# Designing a minibinder against a CinA C-terminal domain-containing protein

The target is a CinA C-terminal domain-containing protein from the Terrabacteria group, and the binder is a 70-residue minibinder.

Target sequence: MKRVVDRLCKLKKTIATMESCTGGGVANEITNIPGASEAIRFSAVTYSNEYKIKMGVPASTIDQYSVYSMETAIDMSHAISKFADSDYGIGVTGKFCKKDPANPEGRDDLVYINIYDRENQKDYGIEVHSEVTTRRKNKAKVIAAITSHLLEIVK

Starting design, the first reference: MSEEEKKKEFEKKRKEIIRKLEEAFAAGKDVDVLAIPFSSKEEYEHYRELFKIYRKMRRKFKKRMRRLRQ

Computed backbone of the complex, before any changes:
């Protein structure tokens, strides 16, 4: 995350996040970097459908595609970028895979991520498969995927 | 580009991604993150089926790998 924040500061660009299942973990990793206040000014944890809608996700998107969808992640990233007037927006929604001894195969629980580059009007849709492990470890996996893709996008 | 040309271009790109996924899974490599750039929700619709195919391929791969460990 340090290299991402350093590039944002050098470019004088900002990033904002609208997070659900990561619980603010993306924003937390950004704010761990010295100087991050120049790169991030606002992020939201929208842990309910109601608050996603209040923050600018169209209710029709959730109704048509489910809150657990790439379409919702796209609208989350666009809404937060608009709200915060940021150059980049990140939307994160999905489920973490549960530990279930009675179902050892486990069902794949997906995390949907969109990284929005507002200046270039470009989206980067990412699906991450959660594992049968702790929520903390699954959050770390999602954050690592976001960090690696931000290093390719922010230049 | 016309809408027909855009559709053909997306189909070509989708087929190339599927081929690469097939090669990786056949080689025993798990692909648990898939990232695709696009310019709108409308453009994403061309990739929705690809993501469904990807999820199905990975589910089959994980099932196969579990059997080999038994």
């Amino acid at each position: 995350m340090k290299r991402v924040v350093d590039r944002l500061c050098k470019l004088k660009k900002t990033i904002a996040t609208m997070e659900s299942c990561t619980g603010g973990g993306v924003a937390n990793e950004i704010t761990n970097i010295p100087g991050a206040s120049e790169a991030i000014r606002f992020s939201a944890v929208t842990y309910s459908n109601e608050y996603k809608i209040k923050m600018g996700v169209p209710a029709s998107t959730i109704d048509q595609y489910s809150v657990y969808s790439m379409e919702t992640a796209i609208d989350m990233s666009h809404a937060i970028s608009k709200f915060a007037d940021s150059d980049y927006g990140i939307g994160v929604t999905g489920k973490f895979c549960k530990k279930d001894p009675a179902n050892p195969e486990g069902r794949d629980d997906l995390v949907y991520i969109n990284i929005y580059d507002r200046e270039n009007q470009k989206d980067y849709g990412i699906e991450v498969h959660s594992e049968v492990t702790t929520r903390r470890k699954n959050k770390a996996k999602v954050i690592a995927a976001i960090t690696s893709h931000l290093l390719e996008i922010v230049k | 580009m016309s809408e027909e040309e855009k559709k053909k271009e997306f189909e070509k790109k989708r087929k190339e991604i599927i081929r690469k996924l097939e090669e990786a899974f056949a080689a025993g490599k798990d692909v648990d993150v898939l990232a695709i750039p696009f310019s709108s929700k409308e453009e994403y619709e061309h990739y929705r089926e690809l993501f469904k195919i990807y999820r199905k391929m990975r589910r089959k791969f994980k099932k196969r790998m579990r059997r080999l460990r038994q």

The structures and the binding effects described here are all computed; none has been measured.

## Strand 1 beside the target's strand

The first design makes two swaps in the binder, Phe38 to Leu on strand 1 and Phe51 to Tyr on helix 2. It scores far below the reference, so the starting design remains the one to compare with. In the reference, Phe38 packs against the target's Ile74, Asp123 and Gly125, and its backbone hydrogen-bonds to the backbone of Asp123. Phe51 lies against the target's Glu127. The model finds no placement of the new version that can be trusted, so its contacts can't be read. Losing the aromatic ring at 38 may contribute, but with two swaps made together neither can be singled out.

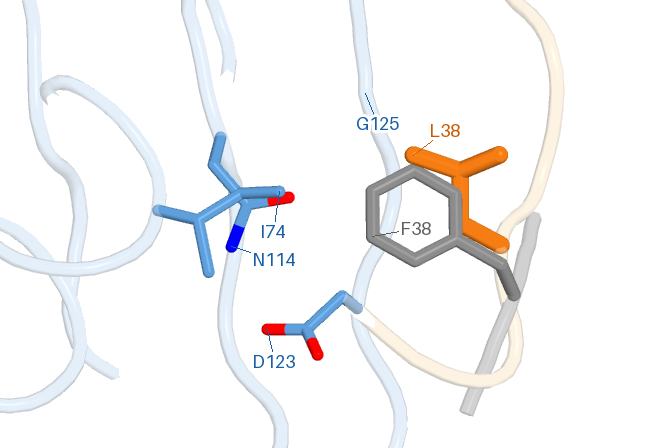
The binder's Phe38 to Leu swap, old side chain in gray and new one in orange, with target residues Ile74, Asn114, Asp123 and Gly125 in blue. These views use one predicted model apiece and draw its polar contacts as dashes; the text follows the consensus of the predictions, so the two can differ.

Next comes Pro37 to Glu, one residue earlier on the same strand. Predicted binding is stronger than the reference's, by a clear margin, and Glu37 is carried forward. Pro37 only packs against the target's Tyr124. Glu37 keeps that contact, adds packing on the target's Lys122 and forms a salt bridge with it. Elsewhere, the binder's Lys41 picks up a hydrogen bond to the target's Thr61. The likely reason for the gain is simple charge pairing: an acid now sits beside a lysine.

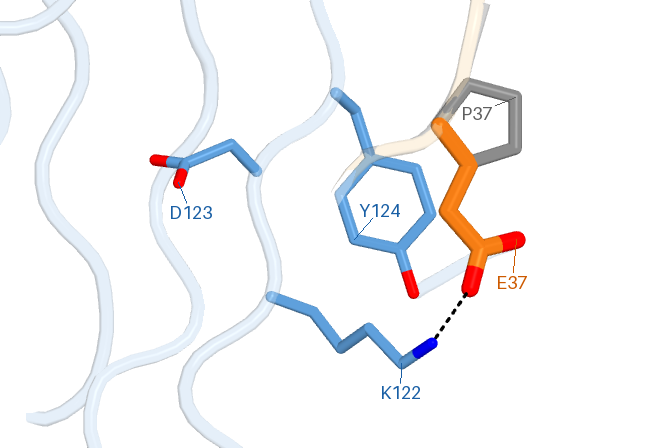
The binder's Pro37 to Glu swap, with target residues Lys122, Asp123 and Tyr124.

With Glu37 in the reference, the following design pairs Ala35 to Lys on strand 1 with Arg55 to Lys on helix 2. Its predicted affinity is far lower, and neither swap is kept. Ala35 is a small residue resting on the target's Ile126 and His149, while Arg55 packs on the target's Leu110 and forms a salt bridge with Glu127. Here too the model gives no dependable placement, so there are no new contacts to compare. A long, charged side chain may suit the space at 35 poorly, though the Arg55 swap could equally be involved.

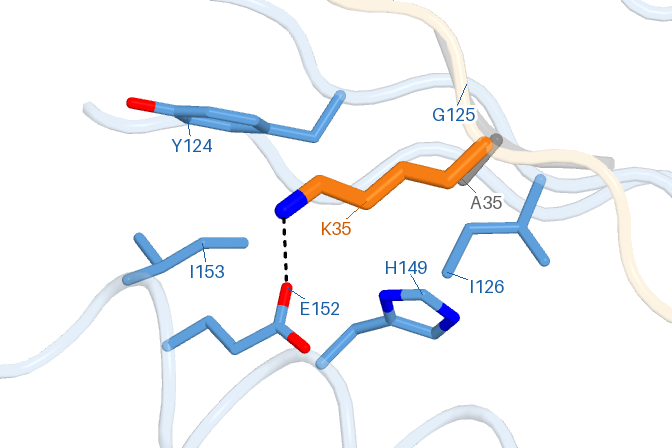
The binder's Ala35 to Lys swap, with target residues Tyr124, Gly125, Ile126, His149, Glu152 and Ile153.

Ala35 to Glu tests the same strand position by itself. This design is expected to be a weaker binder than the reference, plainly though not drastically, and Ala35 stays. The contacts alone would not suggest it: Glu35 still packs on the target's Ile126 and His149 and also reaches Tyr124. One plausible inference is that placing a charged group against a largely nonpolar residue such as Ile126 costs more than the extra contact returns.

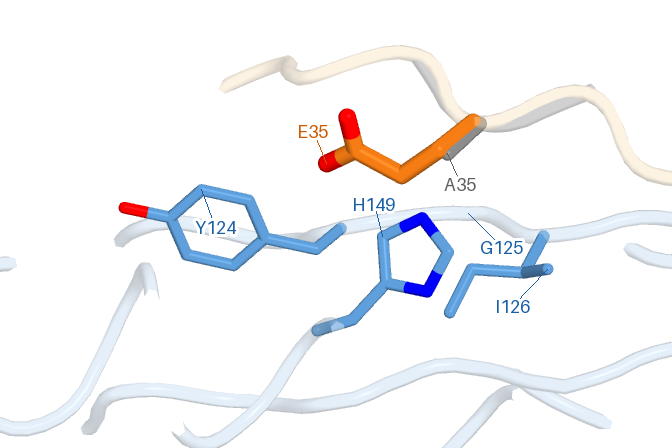
The binder's Ala35 to Glu swap, with target residues Tyr124, Gly125, Ile126 and His149.

## Helix 1 and position 50

This design changes two binder residues away from the strand, Glu9 to Tyr on helix 1 and Leu50 to Met on helix 2. Predicted affinity increases clearly, and both swaps join Glu37 in the reference. Neither position has a steady contact with the target, before or after. The interface therefore doesn't explain the gain. An effect within the binder itself, on its folding or packing, is possible, but the contacts can't confirm that, nor can they show which of the two swaps matters.

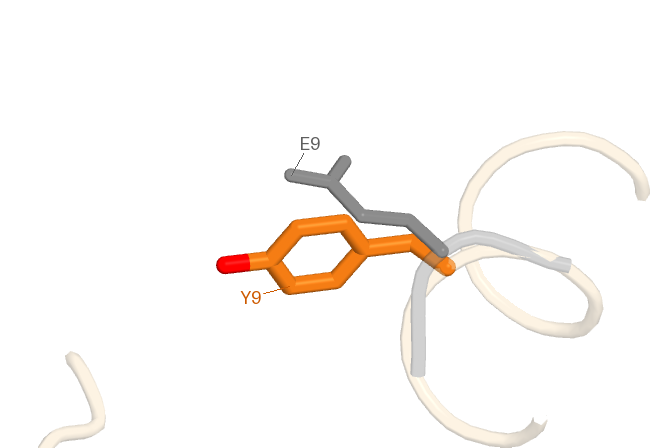
The binder's Glu9 to Tyr swap, with no target residue close enough to be drawn.

## Strand 1 and helix 2 across the interface

Back on strand 1, the next swap is Ala35 to Arg. The design scores far below the reference, which keeps its alanine. Arg35 holds on to the packing against the target's Ile126 and His149 and even gains a salt bridge with the target's Glu152. That attractive new contact doesn't rescue the prediction. As with glutamate at this position, the probable problem is a large, charged side chain where a small, nonpolar one sits well.

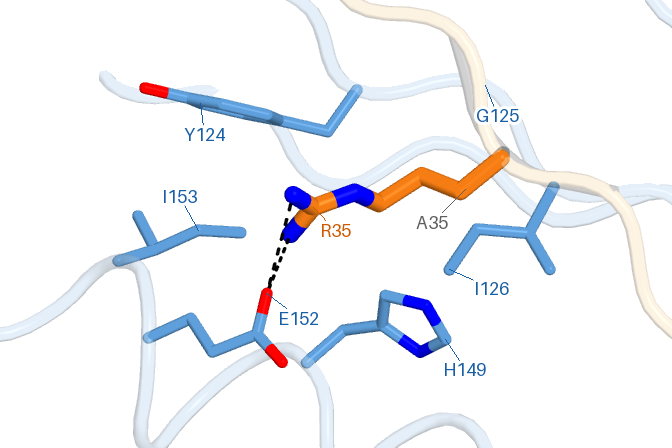
The binder's Ala35 to Arg swap, with target residues Tyr124, Gly125, Ile126, His149, Glu152 and Ile153.

Phe38 to Ala and Tyr54 to Trp are made together in the following design. Predicted binding is much weaker, and both original residues remain. Ala38 keeps the backbone hydrogen bond with the target's Asp123 but loses all of the packing Phe38 had on Ile74, Asp123 and Gly125. Trp54 still packs on the target's His129 and adds Glu127, yet gives up the hydrogen bond Tyr54 makes to His129. Around them, the binder's Arg58 gains a salt bridge with the target's Glu131, and Tyr44 trades its packing on Ile74 for a hydrogen bond to Glu127. The missing bulk at 38 is a reasonable suspect, but the pairing leaves the blame shared.

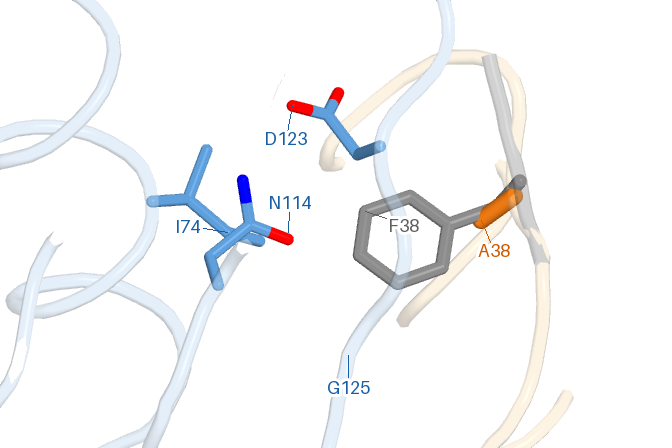
The binder's Phe38 to Ala swap, with target residues Ile74, Asn114, Asp123 and Gly125.

Another double follows: Glu37 to Tyr on the strand and Lys41 to His at helix 2. It is expected to be a much weaker binder, and the reference is unchanged. Tyr37 still packs on the target's Lys122 and Tyr124 and hydrogen-bonds to Lys122, but the salt bridge is gone. Lys41 hydrogen-bonds to the target's Thr61, packs on Ile74 and Asp75, and forms a salt bridge with Asp75; His41 retains only the Ile74 packing and a hydrogen bond to Asp75. Both swaps give up a salt bridge, which may be the common thread, although their separate effects are unknown.

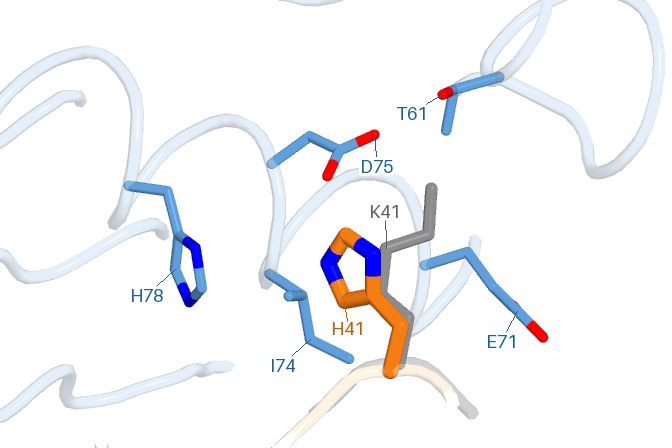
The binder's Lys41 to His swap, with target residues Thr61, Glu71, Ile74, Asp75 and His78.

The next pair is Val33 to Gln and Lys41 to Ile. Predicted affinity decreases sharply, so Val33 and Lys41 both stay. Val33 packs on the target's Val128; Gln33 loses that contact, and its backbone hydrogen-bonds to the target's His149 instead. Ile41 just grazes the target's Ile74, with the links to Thr61 and Asp75 gone. The neighboring Asp32 also loses its backbone pairing with the target's His129. A polar side chain in place of a nonpolar one at 33 and a lost charge at 41 could each hurt, and this design can't separate them.

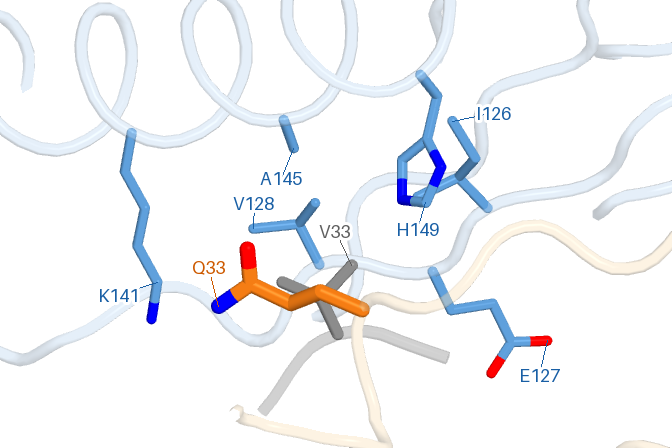
The binder's Val33 to Gln swap, with target residues Ile126, Glu127, Val128, Lys141, Ala145 and His149.

Phe51 to Tyr now appears by itself on helix 2. The design scores far below the reference, and Phe51 is retained. On paper the swap looks harmless: Tyr51 keeps the packing on the target's Glu127 and its side chain adds a hydrogen bond to the backbone of Gly125. The contacts don't account for the size of the drop. Perhaps the added hydroxyl is poorly accommodated in a spot that suits a purely nonpolar ring.

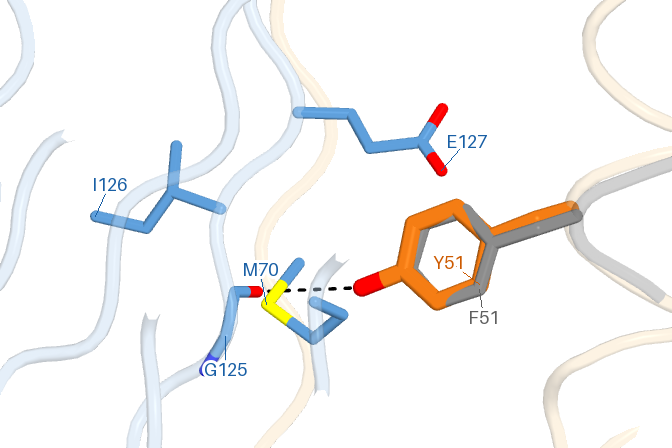
The binder's Phe51 to Tyr swap, with target residues Met70, Gly125, Ile126 and Glu127.

Leu34 to Ala on the strand is combined with Tyr44 to Gly on helix 2. Predicted binding is far weaker than the reference's, and neither swap is adopted. Ala34 keeps its backbone hydrogen bond with the target's Glu127. At 44 the change is greater: Tyr44 packs on the target's Met70, Glu71 and Ile74, and Gly44 has no steady contact at all. The binder's Tyr47 partly fills in, packing on Met70 and Ile74 and hydrogen-bonding to Glu71, while Ala35 loses its packing on Ile126. Removing the whole Tyr44 side chain probably matters, but the Leu34 swap may add to the loss.

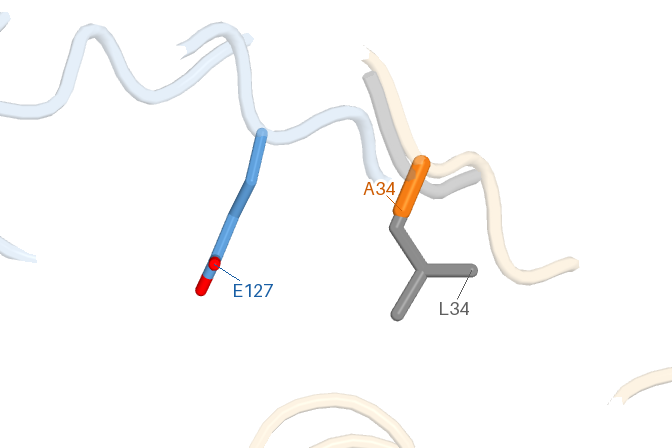
The binder's Leu34 to Ala swap, with target residue Glu127.

## Positions 37 and 38 on the strand

Glu37 to Gln is a close exchange in size that removes the negative charge. Predicted affinity is far lower, and Glu37 holds its place. Gln37 still packs on the target's Tyr124 but loses both the packing on Lys122 and the salt bridge with it. The binder's Tyr54 also drops its hydrogen bond to the target's His129. Since glutamine is nearly the same size as glutamate, the missing charge is the likeliest cause.

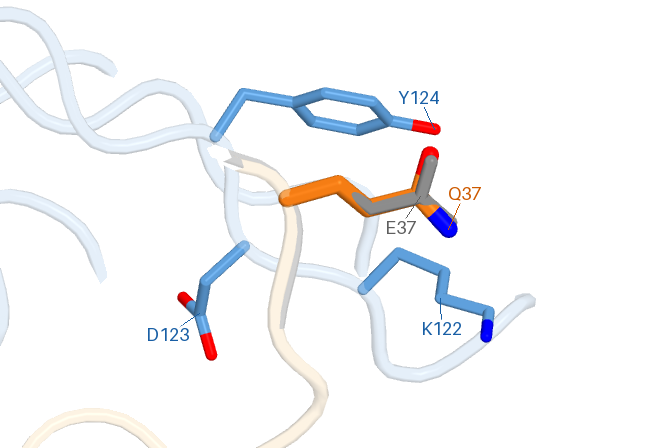
The binder's Glu37 to Gln swap, with target residues Lys122, Asp123 and Tyr124.

Phe38 to His keeps an aromatic ring at the neighboring position, but a smaller and more polar one. This design is expected to be a far weaker binder, and the phenylalanine stays. His38 preserves a good deal: packing on the target's Ile74 and Asp123, and the backbone hydrogen bond with Asp123. It even gains a hydrogen bond to the target's Asn114, while losing Gly125. The inference is that a polar ring is a poor substitute for a greasy one here, even with an extra hydrogen bond.

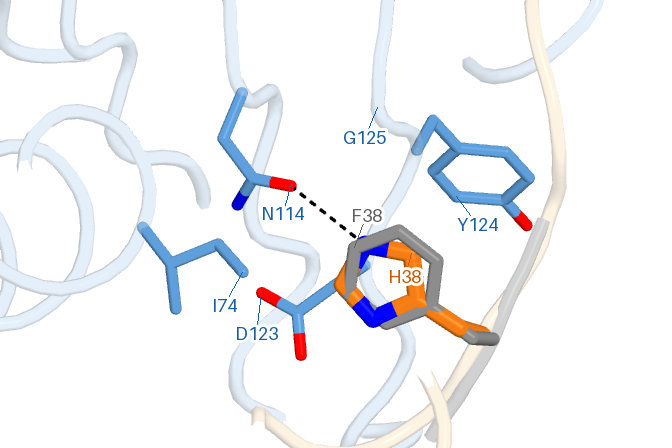
The binder's Phe38 to His swap, with target residues Ile74, Asn114, Asp123, Tyr124 and Gly125.

Val33 to Ala and Leu34 to Met come as a pair at adjacent strand positions. The design scores far below the reference, which keeps Val33 and Leu34. Yet the listed contacts are the same: residue 33 still packs on the target's Val128, and residue 34 still makes its backbone hydrogen bond with Glu127. Alanine offers less nonpolar surface than valine, which may weaken the packing, but the contacts don't explain so large a drop or assign it to one swap.

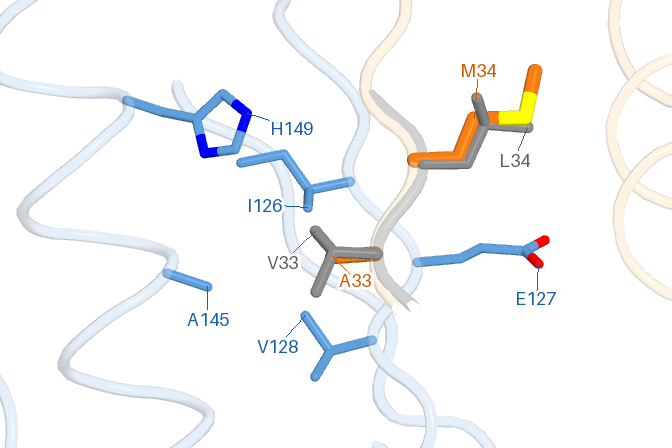
The binder's Val33 to Ala and Leu34 to Met swaps, with target residues Ile126, Glu127, Val128, Ala145 and His149.

Phe38 to Gln places a flexible, polar side chain at the same strand position. Predicted binding is much weaker, and the reference doesn't change. Gln38 keeps the backbone hydrogen bond with the target's Asp123 and some packing on that residue, but the contacts with Ile74 and Gly125 disappear. Losing nonpolar contact with Ile74 is a fitting explanation.

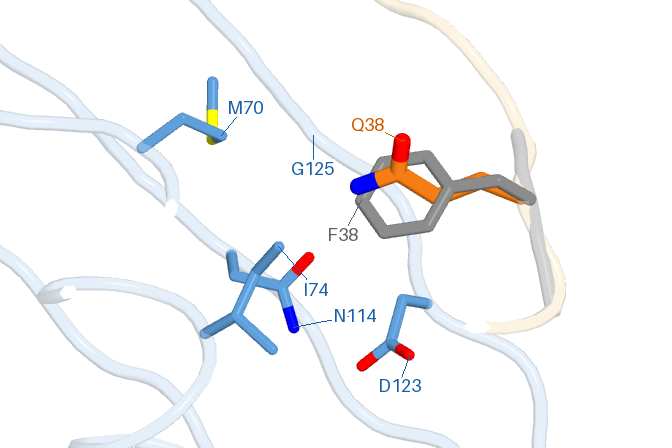
The binder's Phe38 to Gln swap, with target residues Met70, Ile74, Asn114, Asp123 and Gly125.

## The loop, the strand and helix 2

Asp32 to Ser alters the loop just before strand 1. Predicted affinity is about level with the reference, so the swap is not carried forward. Asp32 forms a salt bridge with the target's Lys141 but also sits near the like charge of the target's Glu131. Ser32 replaces the salt bridge with a hydrogen bond to Lys141 and keeps the backbone pairing with the target's His129. The binder's Arg58 gains a salt bridge with Glu131, and Arg66 packs on the target's Glu105. Losing one attraction while easing a repulsion may roughly balance out.

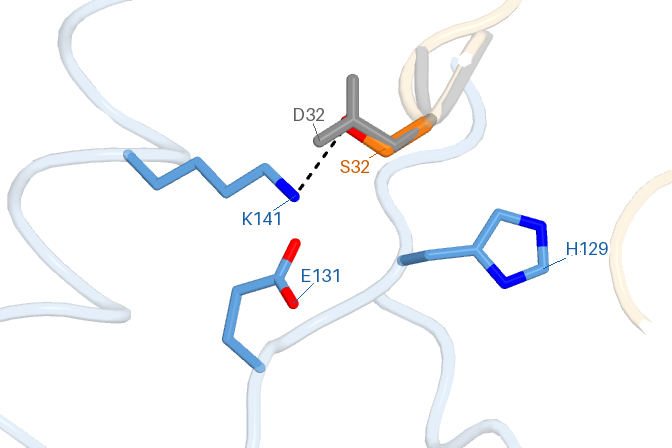
The binder's Asp32 to Ser swap, with target residues His129, Glu131 and Lys141.

Phe38 to Asn puts a short, polar side chain on the strand. The design scores far below the reference, and Phe38 remains. Only the backbone hydrogen bond with the target's Asp123 survives at this position. Nearby, the binder's Glu37 loses its packing and salt bridge with the target's Lys122, and Tyr54 loses its hydrogen bond to His129; Ile36 gains packing on Gly125. Asparagine is probably too small and polar to replace what the ring provides.

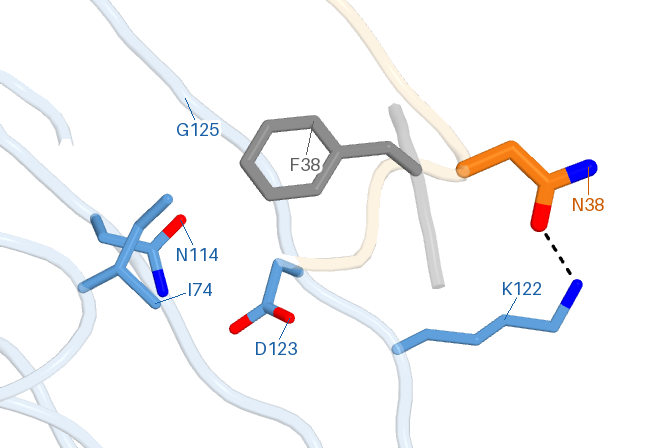
The binder's Phe38 to Asn swap, with target residues Ile74, Asn114, Lys122, Asp123 and Gly125.

Glu37 to Leu substitutes a nonpolar side chain for the acid. Predicted affinity decreases by a large amount, and Glu37 is kept. Leu37 still packs on both the target's Lys122 and Tyr124, so touching them is evidently not enough in this model. What goes is the salt bridge with Lys122, along with the binder's Tyr44 packing on the target's Ile74. Again, the absent negative charge offers the simplest reading.

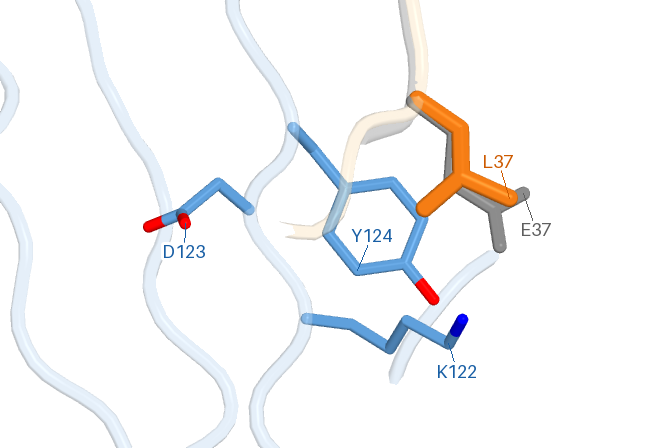
The binder's Glu37 to Leu swap, with target residues Lys122, Asp123 and Tyr124.

Arg58 to Ser shortens a side chain on helix 2 and removes its positive charge. The design is expected to be a far weaker binder, and Arg58 stays in the reference. Arg58 packs on the target's His129, whereas Ser58 has no steady contact. The binder's Tyr54 also loses its hydrogen bond to His129, and Val33 gains packing on the target's Ala145. Serine is likely too short to replace the arginine's contact.

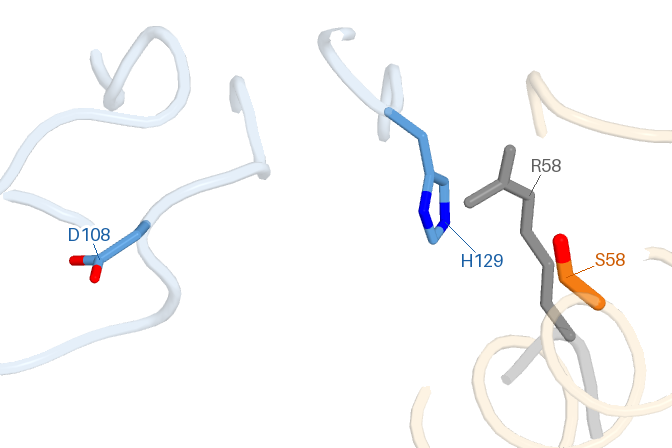
The binder's Arg58 to Ser swap, with target residues Asp108 and His129.

## The final design

The best design overall carries three swaps from the start: Glu9 to Tyr, Pro37 to Glu and Leu50 to Met. Its predicted affinity is far higher than the starting design's.

Final design: MSEEEKKKYFEKKRKEIIRKLEEAFAAGKDVDVLAIEFSSKEEYEHYREMFKIYRKMRRKFKKRMRRLRQ

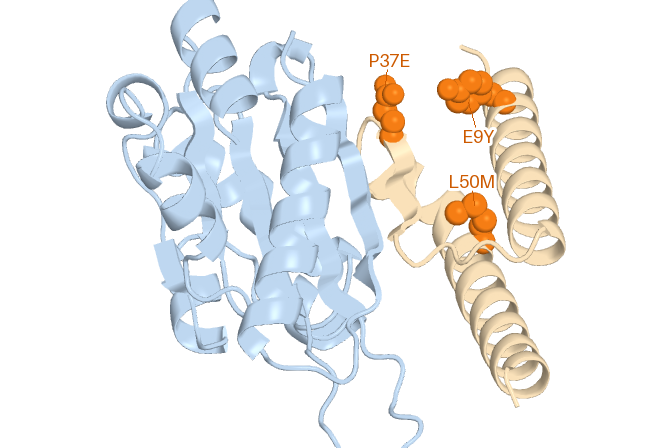
The whole final complex, target in pale blue and binder in pale orange, with the side chains that differ from the start shown as orange spheres.

## What this target wants from a binder

The predictions favor a binder strand that pairs with the target's 123–129 strand, with side chains chosen position by position. Backbone pairing is not enough: several swaps at 38 keep the hydrogen bond to the target's Asp123 and still score far lower.

Position 38 favors phenylalanine, a large nonpolar ring against the target's Ile74. Histidine, glutamine and asparagine each fall far short alone; leucine and alanine do so only in pairs. Position 37 favors an acid facing the target's Lys122. Glutamine and leucine are much worse alone, as is tyrosine when paired with a change at 41. Position 35 favors a small, nonpolar residue: glutamate is worse and arginine much worse, even with a new salt bridge.

On helix 2, the predictions favor Phe51 over tyrosine and Arg58 over serine. They also lean toward keeping Val33, Leu34, Lys41, Tyr44, Tyr54 and Arg55, but those were changed only in combinations, so their individual weights remain uncertain. Position 32 is more forgiving, with aspartate and serine about equal. The gain from Tyr9 and Met50 belongs to the pair, and target contacts don't explain it.

What the predictions advise against is trading nonpolar packing for polarity at 38, charge at 35, or the loss of the acid at 37. An added hydrogen bond or salt bridge is no guarantee of stronger predicted binding.